# Side-chain replacements in a minibinder against small nuclear ribonucleoprotein E

The binder covered a largely hydrophobic surface of small nuclear ribonucleoprotein E, where a helix lies beside several strands and loops add charged residues at the rim. The binder itself was a helical protein of 87 residues. All structures and changes in binding were computed, and none was measured.

Target sequence: MAYRGQGQKVQKVMVQPINLIFRYLQNRSRISVWLYEQVNMRIEGCIIGFDEYMNLVLDDAEEVHMKTKNRKPLGRIMLKGDNITLLQSVSN

Starting binder: SPSPPDEEERIARIMRKVAERLEKHDAELADIFRRITNSYMAEEILRLMDRFEELAPRRLKSRRGKYIAKFASVLFSMIREEARKMQ

Structure prediction before any mutation:
Amino acid sequence: MAYRGQGQKVQKVMVQPINLIFRYLQNRSRISVWLYEQVNMRIEGCIIGFDEYMNLVLDDAEEVHMKTKNRKPLGRIMLKGDNITLLQSVSN
Amino acid sequence: SPSPPDEEERIARIMRKVAERLEKHDAELADIFRRITNSYMAEEILRLMDRFEELAPRRLKSRRGKYIAKFASVLFSMIREEARKMQ
């Protein structure tokens, strides 16, 4: 939408980042984890913990191979933050 | 399971630790990070994340700095996904 006149904007409110993370943990949201310098495989799992280095604890984790779509169950794992590029919500 | 106030406090403590470590590397980035985590105004959050991502590669070059940048990048990806849903 074109904005006319200075200082008159519609401001959108979003969930504070702290509360967003809290909702992920509380709901045991399933996430897809993109790995550093690895495009052929991602890790999916329910986030149940994290720390200030973005080390994650995932429950019911799986390797998801992007070309074949094969899944290998991993159970509960910890991912070191060094290896993470980004996280995405997995909509069910 | 932990009560919501306990988990909320733990998350806030984690954010404070990240900001404190960031302060040791670059005070401006630390200030930006604190503003992002404490804001609820979507346009302000998105603008501040853009600014952080512009500055961080030049300022967070050490191994420890890159860990902090990784934390921020992951957090910002979650925030951007939430902001996208508002459209």

Each variant was built on and compared with the baseline, the best design up to that point. Residues belong to the binder unless marked as the target's.

## 1. I11→E, V18→F and A42→R

In helix 1, I11 lay against target I18, I21, F22, L25 and F50, and V18 against target E52. A42, in helix 3, touched target M14 and shared a backbone hydrogen bond with target K12.

Taking on these replacements was predicted to cost binding, so they were dropped. No reliable pose emerged, but a charge at position 11 probably suited its hydrophobic surroundings poorly.

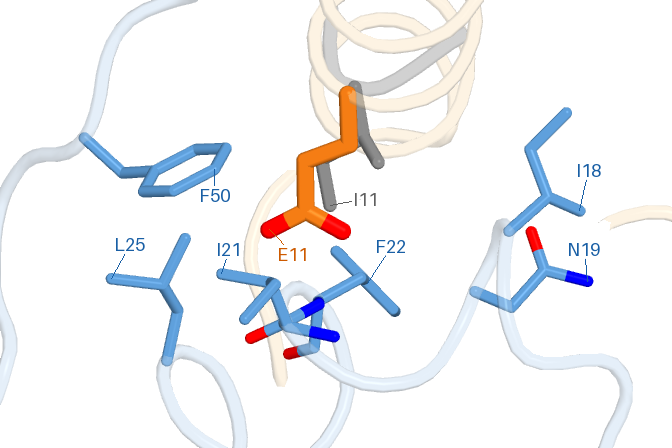
I11→E, with the old side chain gray, the new one orange, and target residues including I18, I21, F22 and F50 blue. Only one of the repeated predictions is pictured each time, with dashes for its possible hydrogen bonds; the text counts only contacts that most of the models share.

## 2. N38→M and Y67→H

N38, in helix 2, made a backbone hydrogen bond to target Q16, while Y67, in helix 4, rested on target D82.

The model suggested that the pair left affinity higher, and this variant became the baseline. M38 kept the bond and reached target I18, which I11 released, and H67 hydrogen-bonded to target D82. Either new contact may have helped.

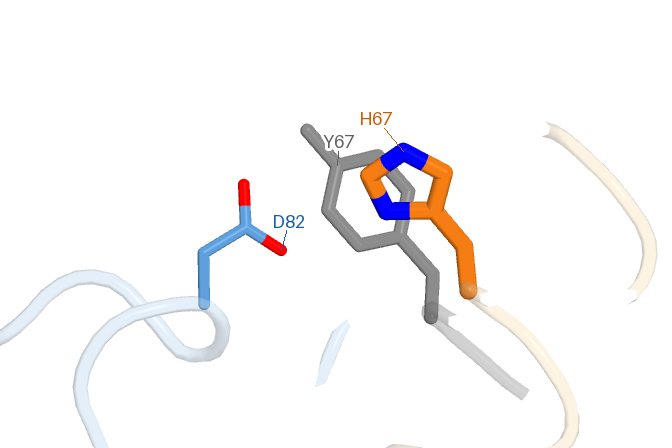
Y67→H beside target D82.

## 3. P4→A, L75→E and K85→E

P4, in helix 1, touched target F22. In helix 4, L75 met target I21 and K85 hydrogen-bonded to target S89.

With these engineered in, the binder was predicted to be a far looser partner and was set aside. Its placement was uncertain, although burying glutamate where leucine had met a hydrophobic side chain seemed the likeliest penalty.

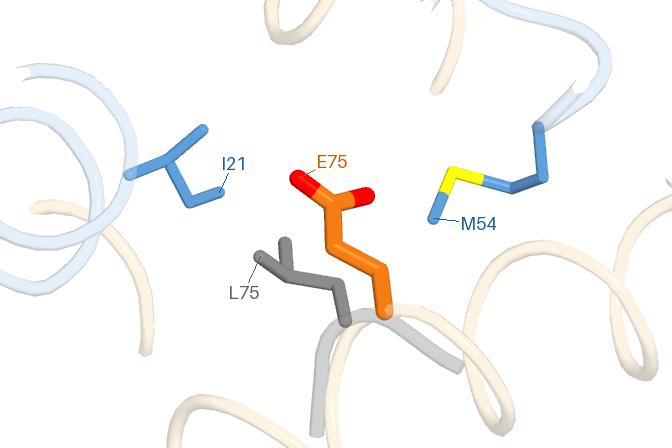
L75→E with target I21 and M54.

## 4. M78→G and A83→G

In helix 4, M78 sat against target I21, Y24 and L87, whereas A83 only grazed target M14.

With both glycines, computed affinity fell sharply, and the baseline stood. No dependable complex was obtained. Glycine presumably removed the methionine's packing and made the helix more flexible.

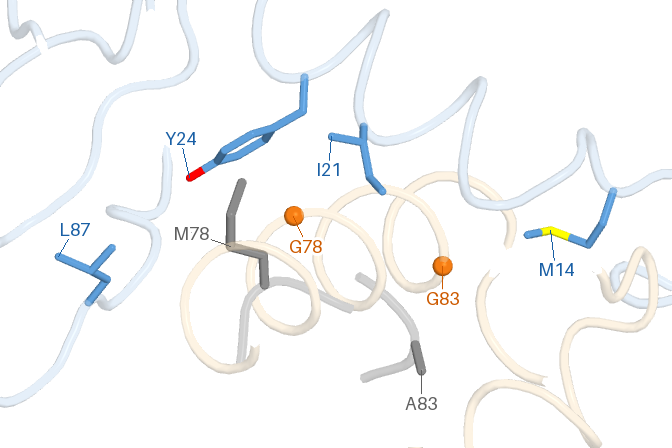
M78→G and A83→G with target M14, I21, Y24 and L87.

## 5. K17→N, Y40→W and E43→Y

K17, in helix 1, brushed target E52. Loop residue Y40 touched target V13 and Q16 and bonded to target M14, backbone to backbone. E43, in helix 3, formed a salt bridge with target K9.

Overall, predicted binding held about steady, and nothing was carried forward. W40 kept the backbone bond and its contact with target V13, while Y43 lost the salt bridge, hinting that this charge pair was dispensable.

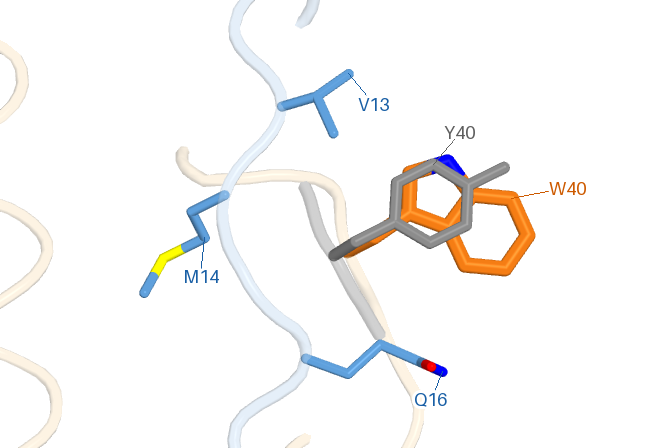
Y40→W with target V13, M14 and Q16.

## 6. K17→Q, M78→R and E81→D

M78 engaged target I21, Y24 and L87. K17 had only marginal contact with target E52, as did E81, in helix 4, with target Q88 and S89.

A binder carrying all three was expected to lose much of its affinity and was discarded. It could not be placed reliably. Arginine plausibly brought charge into a hydrophobic site, echoing variant 4's hint that methionine mattered there.

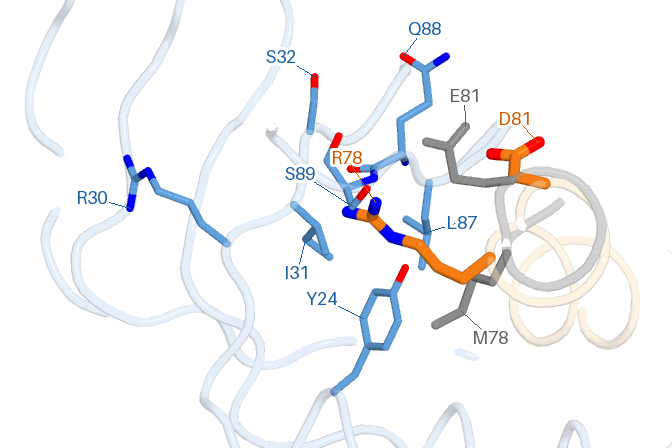
M78→R and E81→D, laid onto the earlier design's pose, near target Y24, L87, Q88 and S89.

## 7. I14→L and F71→Y

I14, in helix 1, covered target F50, D51 and E52. F71, in helix 4, contacted target F50, E52, Y53 and M54.

Adopting both resulted in a predicted loss of binding, so neither was kept. L14 retained its partners, but Y71 lost target F50. The added hydroxyl may have displaced the ring, though leucine's different branching could also have contributed.

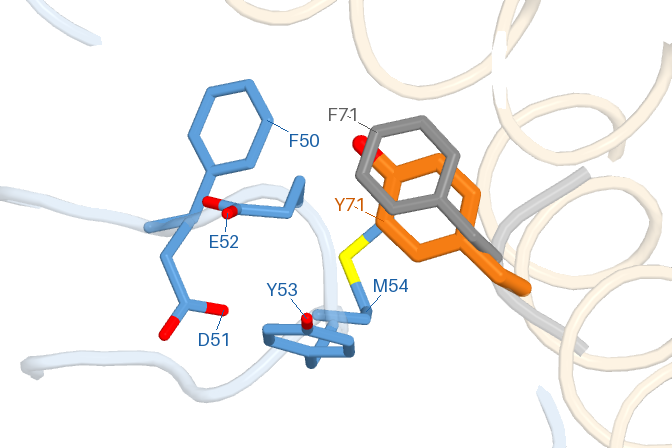
F71→Y with target residues F50 to M54.

## 8. R21→K, M38→I and E81→A

R21, in helix 1, hydrogen-bonded to the backbone of target E52 and leaned on target Y53. M38 touched target I18, and E81 skimmed target Q88 and S89.

The model left affinity about where it was, and the baseline was retained. K21 hydrogen-bonded to target Y53, and A81 had no stable contact. I38 lost target I18 but I11 regained it, perhaps in compensation.

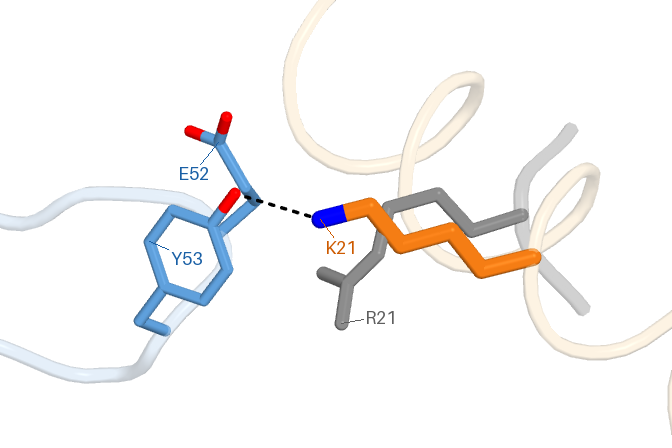
R21→K with target E52 and Y53.

## 9. K70→L

K70, in helix 4, hydrogen-bonded to the backbone of target D82 and I84 and rested against the latter.

Once leucine was engineered in, the target had a far tighter predicted partner, which became the baseline. L70 packed against target M54 and T85, suggesting that this spot rewarded nonpolar contact over lysine's hydrogen bonds. Helix 1 contacts also shifted: E8 gained target I18 and N19, while I11 lost target L25 and F50.

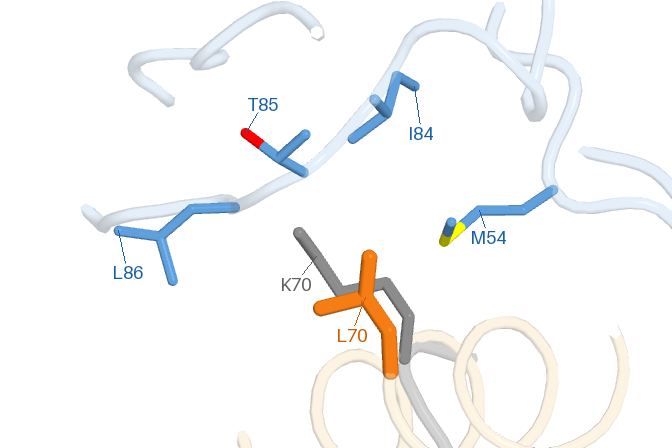
K70→L, with the old binder laid onto the new pose, beside target M54, I84, T85 and L86.

## 10. Y40→N, M41→D and V74→M

In the loop, Y40 touched target M14 and M41 had no consistent partner. V74, in helix 4, reached only target L87.

The net result was improved predicted binding, and all three entered the baseline. N40 made a backbone hydrogen bond with target V15, D41 formed a salt bridge with target K12, and M74 spanned target F50, M54, L56 and L87. The longer methionine probably filled this hydrophobic patch better, although its contribution was not isolated.

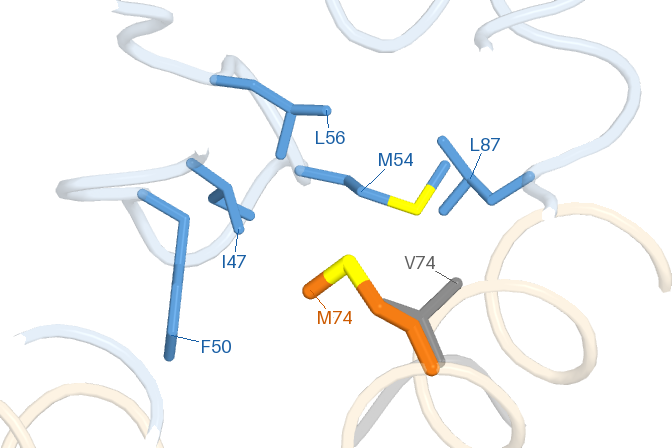
V74→M with target I47, F50, M54, L56 and L87.

## 11. S39→F, F71→R and E82→W

Loop residue S39 grazed target V15 and P17, and F71 covered target F50, D51, E52 and M54. E82, in helix 4, lay along target L20, R23 and Y24 and hydrogen-bonded to target N27.

Carrying these, the binder was expected to fall steeply in affinity, and it was rejected. F39 gained contacts, but R71 left target F50 and bonded to nearby target backbone, and W82 lacked the glutamate's hydrogen bond. Those losses probably outweighed the gains.

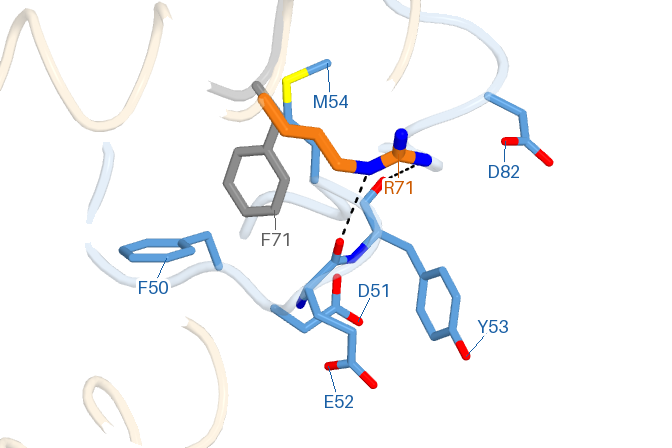
F71→R with target residues F50 to M54 and D82.

## 12. N40→D

N40 touched target M14 and shared a backbone hydrogen bond with target V15.

Taking on aspartate produced essentially no change in modelled binding, so asparagine stayed. D40 still touched target M14 but lost the bond, which apparently contributed little.

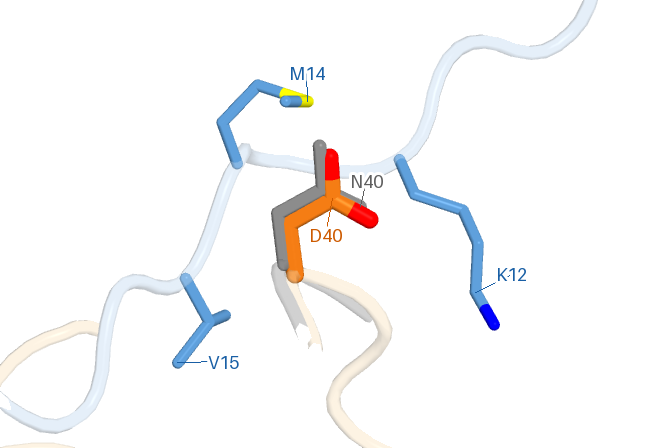
N40→D with target K12, M14 and V15.

## 13. H67→F and F71→G

H67 contacted target M54 and hydrogen-bonded to the backbone of target G81. One turn along, F71 lay over target F50, D51, E52 and M54.

The model put affinity lower than before, and the pair was dropped. F67 spread across target Y53, M54, G81 and D82, but G71 scarcely reached target M54. The new ring apparently could not make up for the one removed.

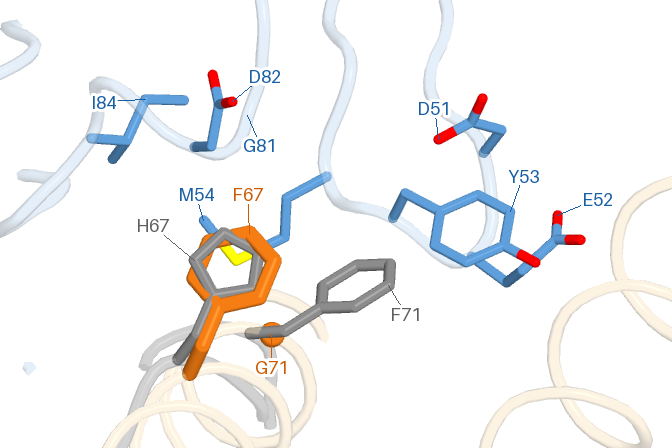
H67→F and F71→G with target residues including E52, Y53, M54, G81 and D82.

## 14. E8→T and M74→S

E8 touched target I18 and F22 and hydrogen-bonded to target N19. M74 lay among target F50, M54, L56 and L87.

So modified, the binder was a looser predicted partner, and the baseline remained. T8 kept only target F22, S74 just brushed target L87, and the D41 salt bridge disappeared. Both new side chains were probably too short to preserve the packing.

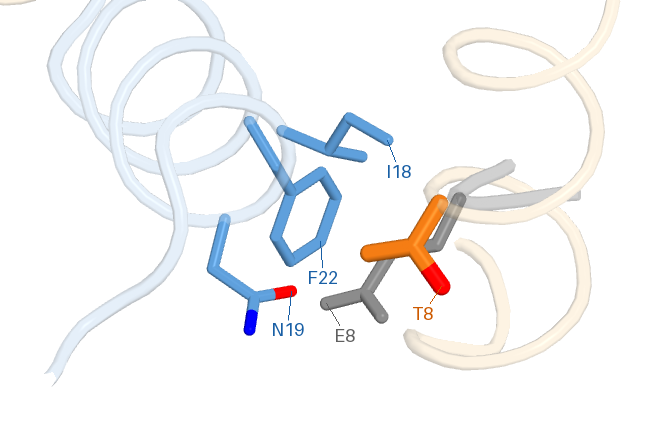
E8→T with target I18, N19 and F22.

## 15. H67→K

H67 rested on target M54 and G81, hydrogen-bonding to the latter's backbone.

On balance, computed binding held steady, and histidine was retained. K67 made only glancing contact with target D82, implying that the histidine's contacts were not essential in this baseline.

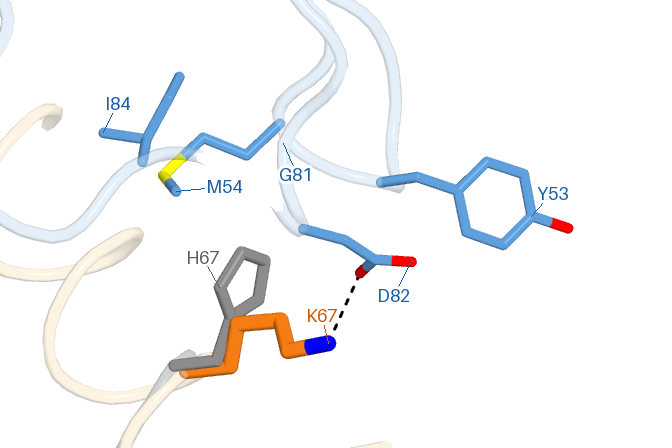
H67→K with target Y53, M54, G81, D82 and I84.

## 16. H67→Q, M74→R and L75→I

H67 met target M54 and G81, M74 occupied the hydrophobic patch around target L56, and L75 touched target F50.

Affinity was expected to fall in a binder carrying all three, and none was kept. Q67 hydrogen-bonded to target D82, and I75 added target I21. R74 bonded to target Y24 but gave up target F50, M54 and L56, probably because its charge suited that patch poorly.

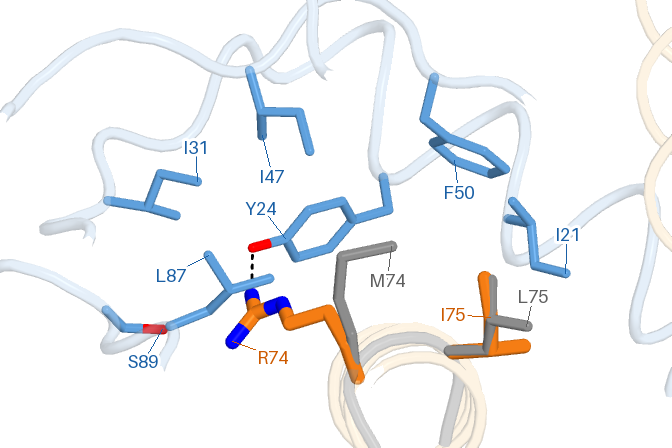
M74→R and L75→I with target residues including I21, Y24, F50 and L87.

## The final design and the target's preferences

Variant 10 was the best design, with predicted binding far better than that of the start. It carried N38→M, Y40→N, M41→D, Y67→H, K70→L and V74→M.

Final binder: SPSPPDEEERIARIMRKVAERLEKHDAELADIFRRITMSNDAEEILRLMDRFEELAPRRLKSRRGKHIALFASMLFSMIREEARKMQ

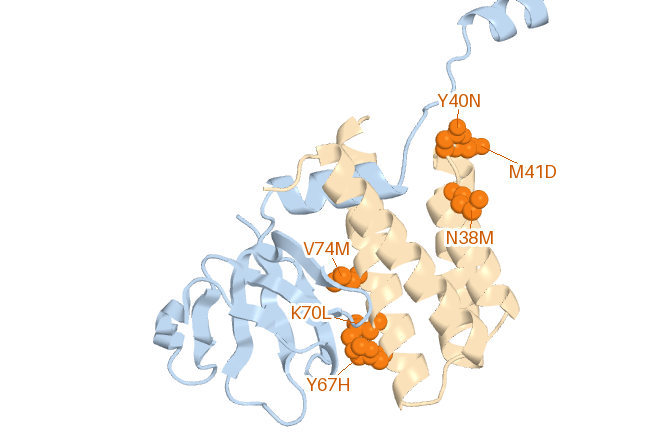
The final complex, with the target pale blue, the binder pale orange and side chains that differ from the start as orange spheres.

The predictions favored a hydrophobic face on helix 4: leucine at 70 against target M54 and T85, phenylalanine at 71 and leucine at 75 on target F50, methionine at 74 reaching target L56, and methionine at 78 beside target I21 and Y24. Only the benefit of L70 was isolated, and the other preferences were inferred from combined replacements. In helix 1, they favored a nonpolar residue at 11 against the target's helix.

At the rim, the preferred design paired E8, D41 and E82 with target N19, K12 and N27, respectively, while positions 17, 21, 38, 40, 43, 67 and 81 tolerated at least some change. The predictions argued against charge at 11, 71, 74, 75 or 78, and against very small residues at 71, 74 or 78.